Mutating a nanobody against Cys-tRNA(Pro)/Cys-tRNA(Cys) deacylase

The target is Cys-tRNA(Pro)/Cys-tRNA(Cys) deacylase from Bacillales: MMKTNAMRLLEQHQVEYQILTFTYDETDLEAAQAAKEVGLPPSRVFKTLVLNGDKTGIVLASLPADCDLNLKALARASGNKKVELLPVKEIPKVTGYVREGVSPVGMKKNYPFYIDHRVTKEEKVAVSGGKRGVLMMLGSRDLIKITNAVLADLCHTDRTRS

The starting binder is this nanobody, with both chains numbered sequentially: DVQLVESGGGLVQAGGSLRLSCAASGFTFSDSQMYWGRQAPGKGREWVSFINQDGDLTAYASSVKGRFTISRDNAKNTLYLQMNNLKPEDTALYYCAKVDPGPGRPRISWGQGTQVTVSS

Co-folded model of the target and the binder:
């Protein structure tokens, strides 16, 4: 398998990781489906979203596959009044990854990166390996350290708070 | 300039308790999310706990959840960590931190730390 920028960066820093591969349907590329295909609970698979903040520019957010991003919470945590998802066609230019393969590891630039605190509930979590059909399972502490991640509360809670 | 000064560390037997304080100055404390981290000898820094600006959201590393409680007093510009049921593996230099958001890598300001030593 050809190594991605994400894999190369982990190896450069001597971070252990396991590759998980799965067959994907072009019509269902969501992280929750990827979790199902590799046999992991969606709470252990973290999806990475790329957003634009009105004051700080590009902001990355990672959160469990089974939750939705709370845009207001991310804006507050990242020092913005408003954040909005980056248009899909701009993702490769900004990140160096294709849309369904955005890894929080190995980005073109050191963008501010916020990760939902639920990452600390797990010893190991899976993130995109930097290409479609590939996840990387690695230690949650290693992920936070190598990405310089800032912990935040990024998920919508139950319906009584939304 | 940002200053973070930790206190309350010491030597304690396993099963004991300590309360750490972090006195903050040089910034608007109530506008900042605050963190506790720790570093055991020969190890890298690890995240311990997080509290948002208003104190109504807290989070903990799995290794300390249920034993440690983060809190803040915005009127006193002070961050706290109540540590109960301490274990030898909790032995570390404990420090508080603030994160300043920005367009690049967020800037992290750390305190000097306070030593916690848990004997068996």
């Amino acid at each position: 398998m050809m190594k991605t920028n994400a894999m190369r960066l982990l190896e450069q820093h001597q971070v252990e990781y396991q590759i998980l591969t799965f067959t994907y349907d072009e019509t269902d590329l969501e992280a929750a489906q990827a979790a199902k295909e590799v046999g992991l609970p969606p709470s252990r698979v973290f999806k990475t979203l790329v957003l634009n903040g009105d004051k700080t520019g590009i902001v990355l957010a990672s959160l469990p596959a089974d939750c939705d991003l709370n845009l207001k919470a991310l804006a507050r945590a990242s020092g913005n009044k408003k954040v909005e998802l980056l248009p899909v066609k701009e993702i490769p230019k900004v990140t160096g990854y294709v849309r369904e393969g955005v890894s929080p590891v190995g980005m073109k630039k050191n963008y501010p990166f916020y990760i939902d605190h639920r990452v600390t509930k797990e010893e190991k979590v899976a993130v995109s390996g930097g290409k479609r059909g590939v996840l990387m399972m690695l230690g949650s502490r290693d992920l936070i350290k190598i990405t310089n991640a800032v912990l935040a509360d990024l998920c919508h809670t139950d319906r009584t708070r939304s | 300039d940002v200053q973070l000064v930790e206190s309350g560390g010491g030597l304690v037997q396993a099963g004991g308790s300590l309360r750490l304080s972090c006195a903050a100055s040089g910034f608007t404390f109530s506008d900042s999310q605050m963190y506790w981290g720790r570093q055991a000898p020969g190890k890298g820094r690890e995240w311990v706990s997080f509290i948002n600006q208003d104190g109504d959201l807290t989070a903990y590393a799995s290794s300390v959840k249920g034993r440690f409680t983060i809190s803040r007093d915005n009127a006193k510009n002070t961050l706290y960590l109540q540590m109960n049921n301490l274990k030898p593996e909790d032995t570390a230099l404990y420090y508080c931190a603030k994160v300043d958001p920005g367009p690049g890598r967020p800037r992290i300001s750390w305190g000097q730390g306070t030593q916690v030593t848990v004997s068996s």

All structures and effects on binding here are computed predictions, untested by experiment.

Mutant 1. What does Leu57Ile + Ile108Ser do to the starting nanobody, our first working design? Result: it ranks worse and is dropped. Binder Leu57 in CDR2 rests against target Asp153, while Ile108 in CDR3 has no lasting contact. The mutant cannot be placed reliably on the target, and neither mutation can be singled out.

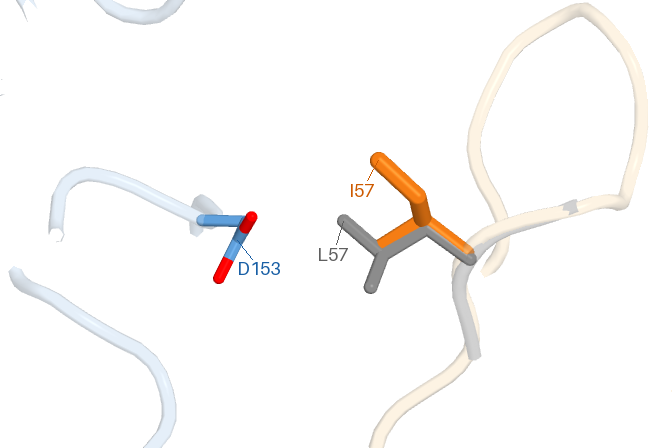
Leu57Ile overlaid on the earlier pose beside target Asp153, with the old side chain gray, the new one orange and the target blue. Only one of the repeated predictions is pictured each time, with dashes for its possible hydrogen bonds; a bond that most other predictions lack is treated as absent in the text.

Mutant 2. How does Ser32Tyr + Gln33Met in CDR1 fare? Result: it comes out ahead in the prediction and becomes the working design. Binder Gln33 only grazes target Ala77, whereas Met33 settles against it; position 32 makes no regular contact either way. Nonpolar methionine plausibly suits alanine's methyl group, though the credit belongs to the pair.

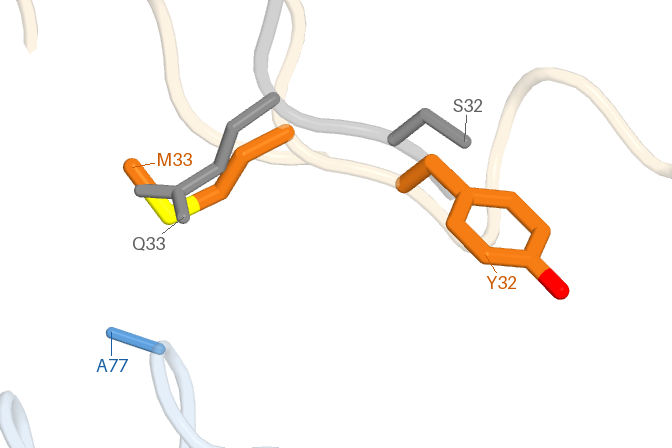
Ser32Tyr + Gln33Met, shown with target Ala77.

Mutant 3. What about Asp54Glu + Arg105Lys, which preserves both charges? Result: it is predicted to weaken binding greatly. Binder Asp54 in CDR2 forms a salt bridge with target Arg76, and Arg105 in CDR3 lies against target Asn148. No dependable pose emerges for the mutant, so length or shape may matter at one or both positions.

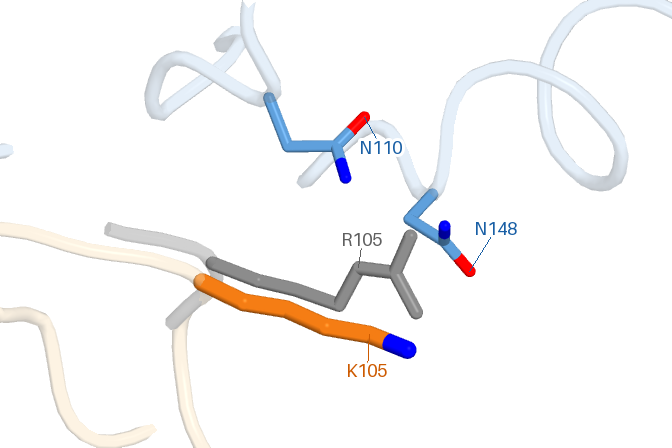
Arg105Lys, shown with target Asn110 and Asn148.

Mutant 4. Does Gln53Asp in CDR2 help or hurt? Result: it is expected to hurt. Binder Gln53 leans on target Arg76, and aspartate turns that contact into a salt bridge. Binder Arg105 also gains packing and a backbone hydrogen bond with target Asn110. These apparent gains leave the setback unexplained.

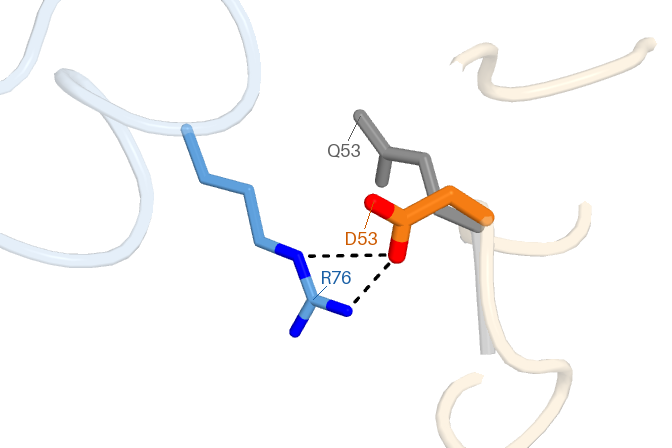
Gln53Asp beside target Arg76.

Mutant 5. What follows from Asp54Pro + Pro101Glu? Result: it ranks far worse. The pair removes binder Asp54's charge next to target Arg76 and replaces the CDR3 proline lying on target Ser78 and Gly79. The mutant's placement is uncertain; adding one proline and removing another could reshape either loop.

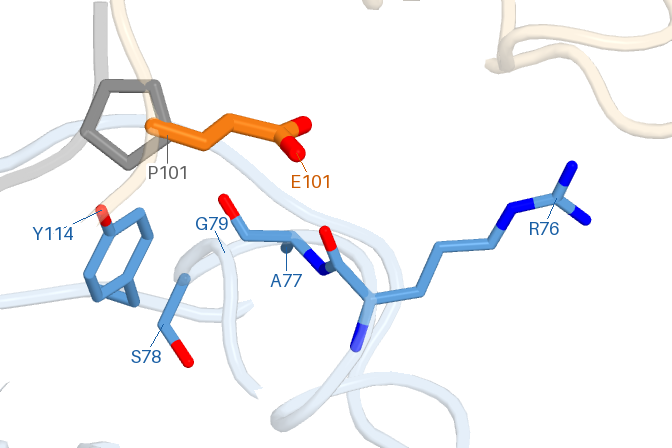
Pro101Glu overlaid on the earlier pose, with target Arg76, Ala77, Ser78, Gly79 and Tyr114.

Mutant 6. How does Tyr35His in CDR1 compare? Result: it falls far behind in the prediction. Binder Tyr35 touches target Leu151 and hydrogen-bonds to its backbone, while the mutant finds no convincing pose. The shorter histidine probably cannot reach as far as the tyrosine hydroxyl.

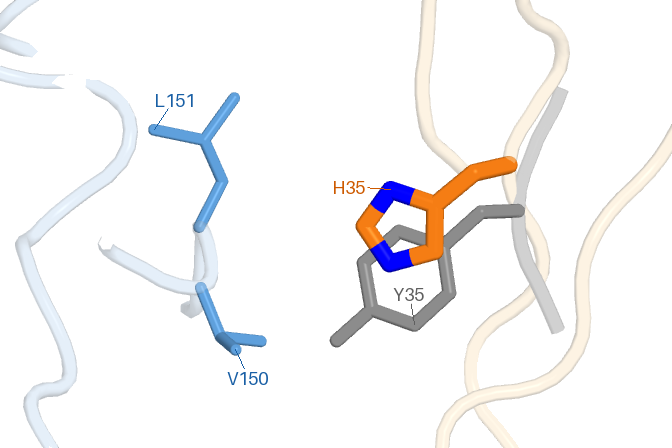
Tyr35His with target Val150 and Leu151.

Mutant 7. What does Thr58Lys in CDR2 do? Result: it ranks about the same and is not kept. Neither side chain holds a contact with the target, which may explain the indifference to added charge. Elsewhere, binder Arg105 comes against target Asn110.

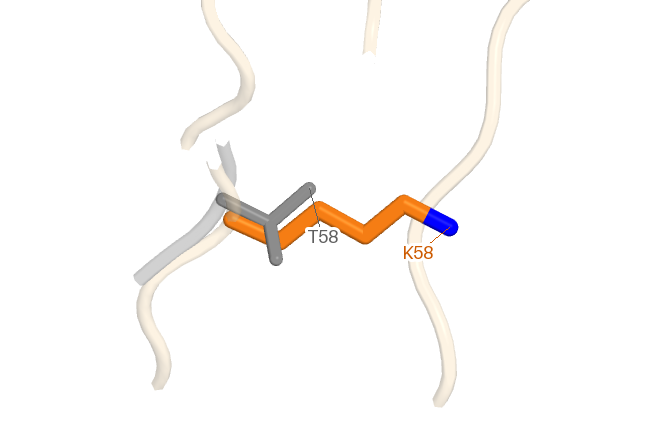
Thr58Lys, with no target residue near enough to draw.

Mutant 8. And Asp100Ser in CDR3? Result: it is predicted to strengthen binding and joins the working design. Neither residue steadily touches the target. Binder Arg105 gains contact with target Asn110, but it also does so in mutant 7 without benefit, so the contacts do not explain this improvement.

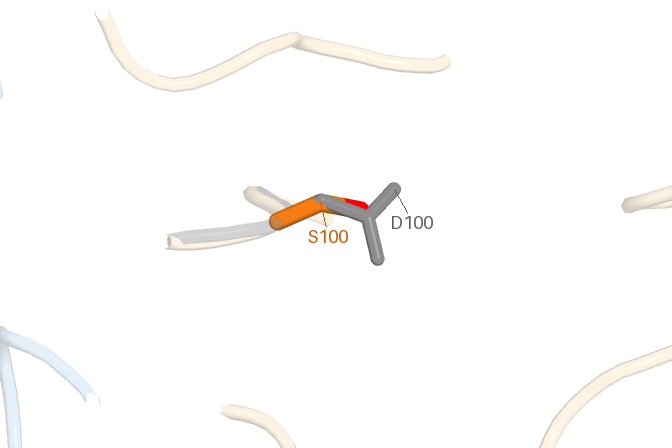
Asp100Ser, with no target residue within drawing range.

Mutant 9. What happens with Pro106Gln in CDR3? Result: it underperforms badly in silico. Binder Pro106 nestles against target Pro112 and Val150, and the mutant has no trustworthy placement. A compact, rigid ring likely fits this nonpolar patch better than a flexible amide.

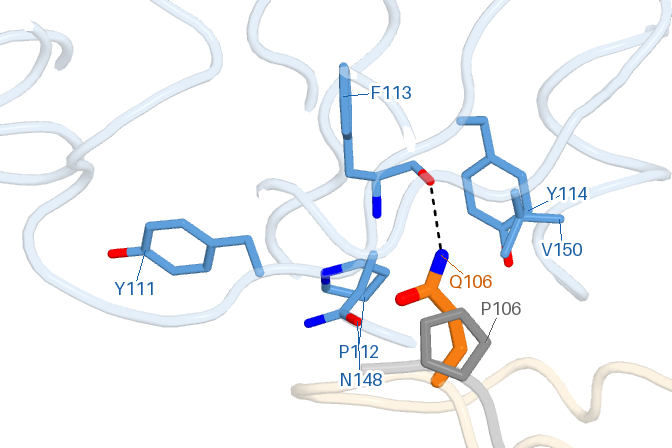
Pro106Gln among target Tyr111, Pro112, Phe113, Tyr114, Asn148 and Val150.

Mutant 10. Where does Phe50Tyr + Ala59Asp in CDR2 land? Result: it ranks much worse. Binder Phe50 contacts target His117, Leu151, Ala152 and Asp153, and binder Ala59 meets the same histidine. The mutant's pose is unresolved. An added hydroxyl or carboxylate may be hard to bury here, but their effects cannot be separated.

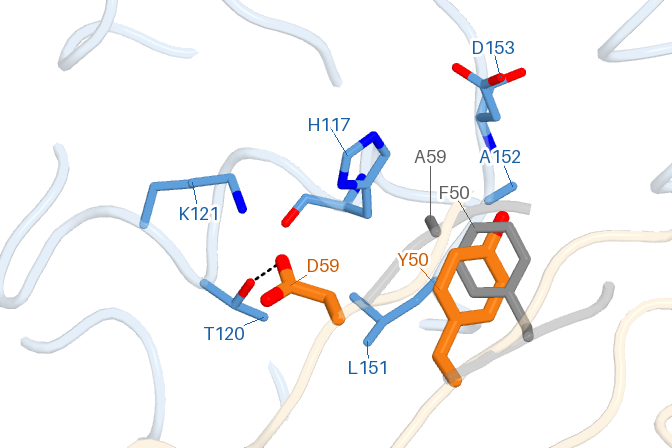
Phe50Tyr + Ala59Asp with target His117, Thr120, Lys121, Leu151, Ala152 and Asp153.

Mutant 11. What is the effect of Pro103Ser in CDR3? Result: binding is predicted to weaken sharply. Both proline and serine sit against target Thr56, so the contacts offer no explanation. Perhaps proline's restricted backbone holds the loop in a useful shape.

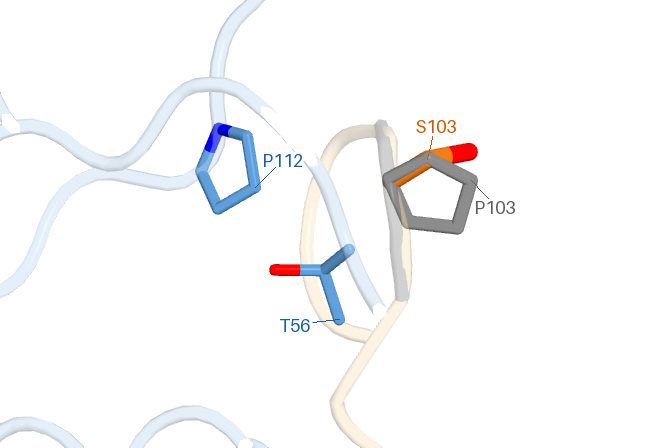
Pro103Ser with target Thr56 and Pro112.

Mutant 12. How does Gln53Arg + Ala59Asn in CDR2 perform? Result: it comes out far behind in the prediction. In the working design, Gln53 touches target Arg76 and hydrogen-bonds to its backbone, while Ala59 meets target His117. The mutant yields no reliable complex. Repulsion between arginines or crowding at binder position 59 could be responsible.

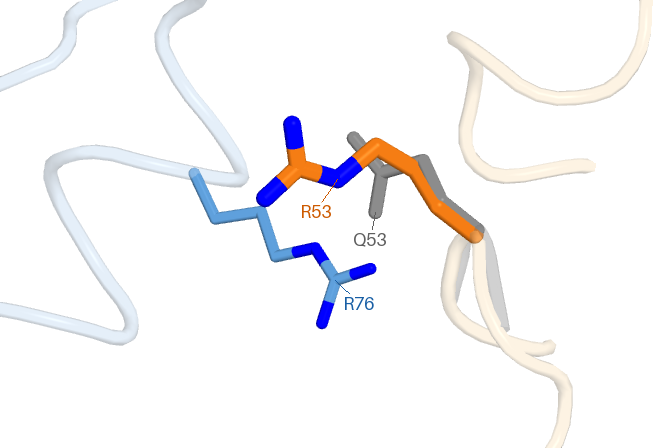
Gln53Arg overlaid on the earlier pose beside target Arg76.

Mutant 13. What comes of Ser30Pro + Gln53Tyr? Result: it outperforms the working design in silico and replaces it. Binder Tyr53 lies against target Arg76 without glutamine's hydrogen bond to it, and Pro30 in CDR1 brushes that arginine, where serine had no stable contact. Binder Met33 now reaches target Ala152 and binder Leu57 reaches target His117, while binder Asp54 loses its salt bridge. Broader packing may outweigh the lost polar bonds.

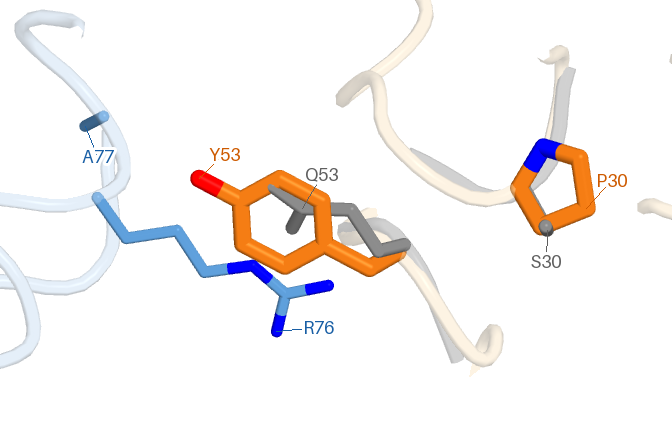
Ser30Pro + Gln53Tyr with target Arg76 and Ala77, the old binder overlaid on the new pose.

Mutant 14. What does Tyr35Pro in CDR1 bring? Result: it is expected to hurt severely. The hydrogen bond to the backbone of target Leu151 disappears, and proline makes no lasting contact in its place. Together with mutant 6, this suggests the position needs tyrosine's reach and hydroxyl.

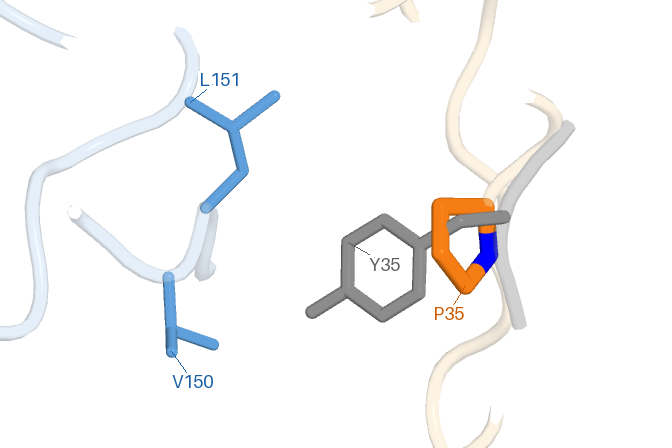
Tyr35Pro with target Val150 and Leu151.

Mutant 15. What if Tyr53Gln restores the original residue while binder Pro30 stays? Result: it ranks worse, so tyrosine remains. Glutamine only skims target Arg76. Binder Asp54 regains its salt bridge and framework Trp47 meets target His117, but binder Met33 and Leu57 lose target Ala152 and His117, respectively. This isolates a benefit from tyrosine, plausibly its broad ring resting along the arginine.

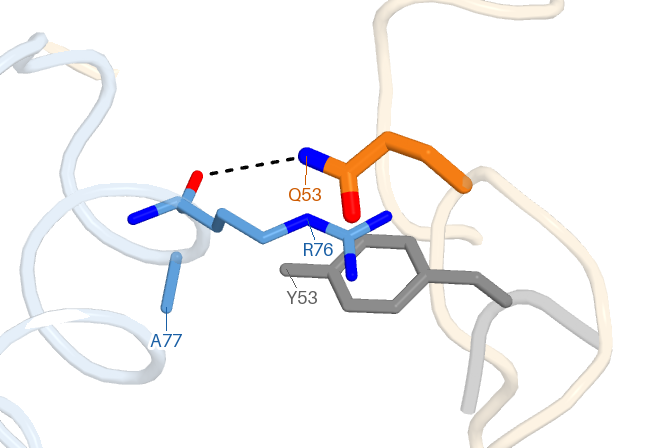
Tyr53Gln with target Arg76 and Ala77.

Mutant 16. How does Leu57Ile fare alone? Result: it is expected to help and is carried forward. Both isomers touch target His117 and Asp153, so any better fit from isoleucine's branching is conjecture. This casts suspicion on Ile108Ser in mutant 1, although the surrounding design has since changed.

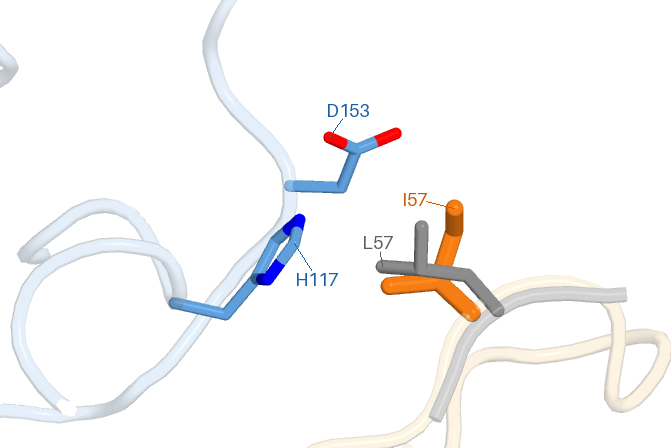
Leu57Ile with target His117 and Asp153.

The best design is mutant 16, carrying Ser30Pro + Ser32Tyr + Gln33Met + Gln53Tyr + Leu57Ile + Asp100Ser. It ranks far better than the start, and its interface is predicted with confidence: DVQLVESGGGLVQAGGSLRLSCAASGFTFPDYMMYWGRQAPGKGREWVSFINYDGDITAYASSVKGRFTISRDNAKNTLYLQMNNLKPEDTALYYCAKVSPGPGRPRISWGQGTQVTVSS

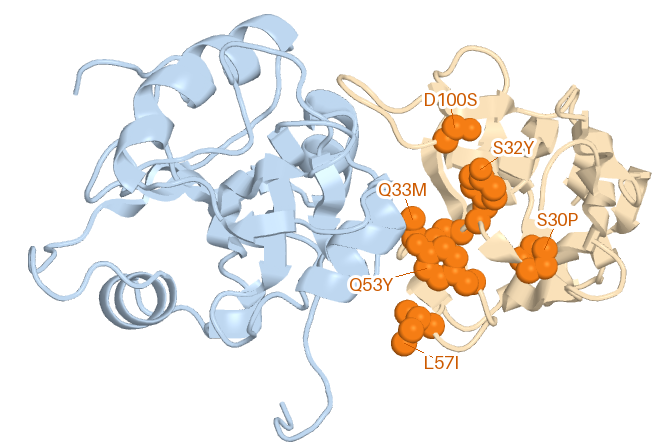
The final complex, with the target pale blue, the binder pale orange and side chains that differ from the start as orange spheres.

What does this target want from a binder? The predictions favor mostly nonpolar and aromatic side chains around its Val150 to Ala152 strand. Binder Tyr35 hydrogen-bonds to the backbone of target Leu151, while binder Trp47, Phe50, Val99 and Pro106 cover the strand. Nearby, the models prefer methionine at binder position 33 against target Ala77 and Ala152, though it is only tried alongside Ser32Tyr, and isoleucine at 57 against target His117 and Asp153. At 53 they prefer tyrosine, which rests on target Arg76 and, in the final complex, hydrogen-bonds to the backbone of target Ala77.

The predictions also favor serine over aspartate at binder position 100, and keeping binder Tyr35, Pro103 and Pro106. Paired mutations argue less directly for leaving binder Phe50, Asp54, Pro101 and Arg105 alone and keeping position 59 small. They discourage pursuing charge pairs for their own sake: next to target Arg76, an aromatic ring at binder position 53 ranks better than glutamine, while a salt-bridging aspartate ranks worse.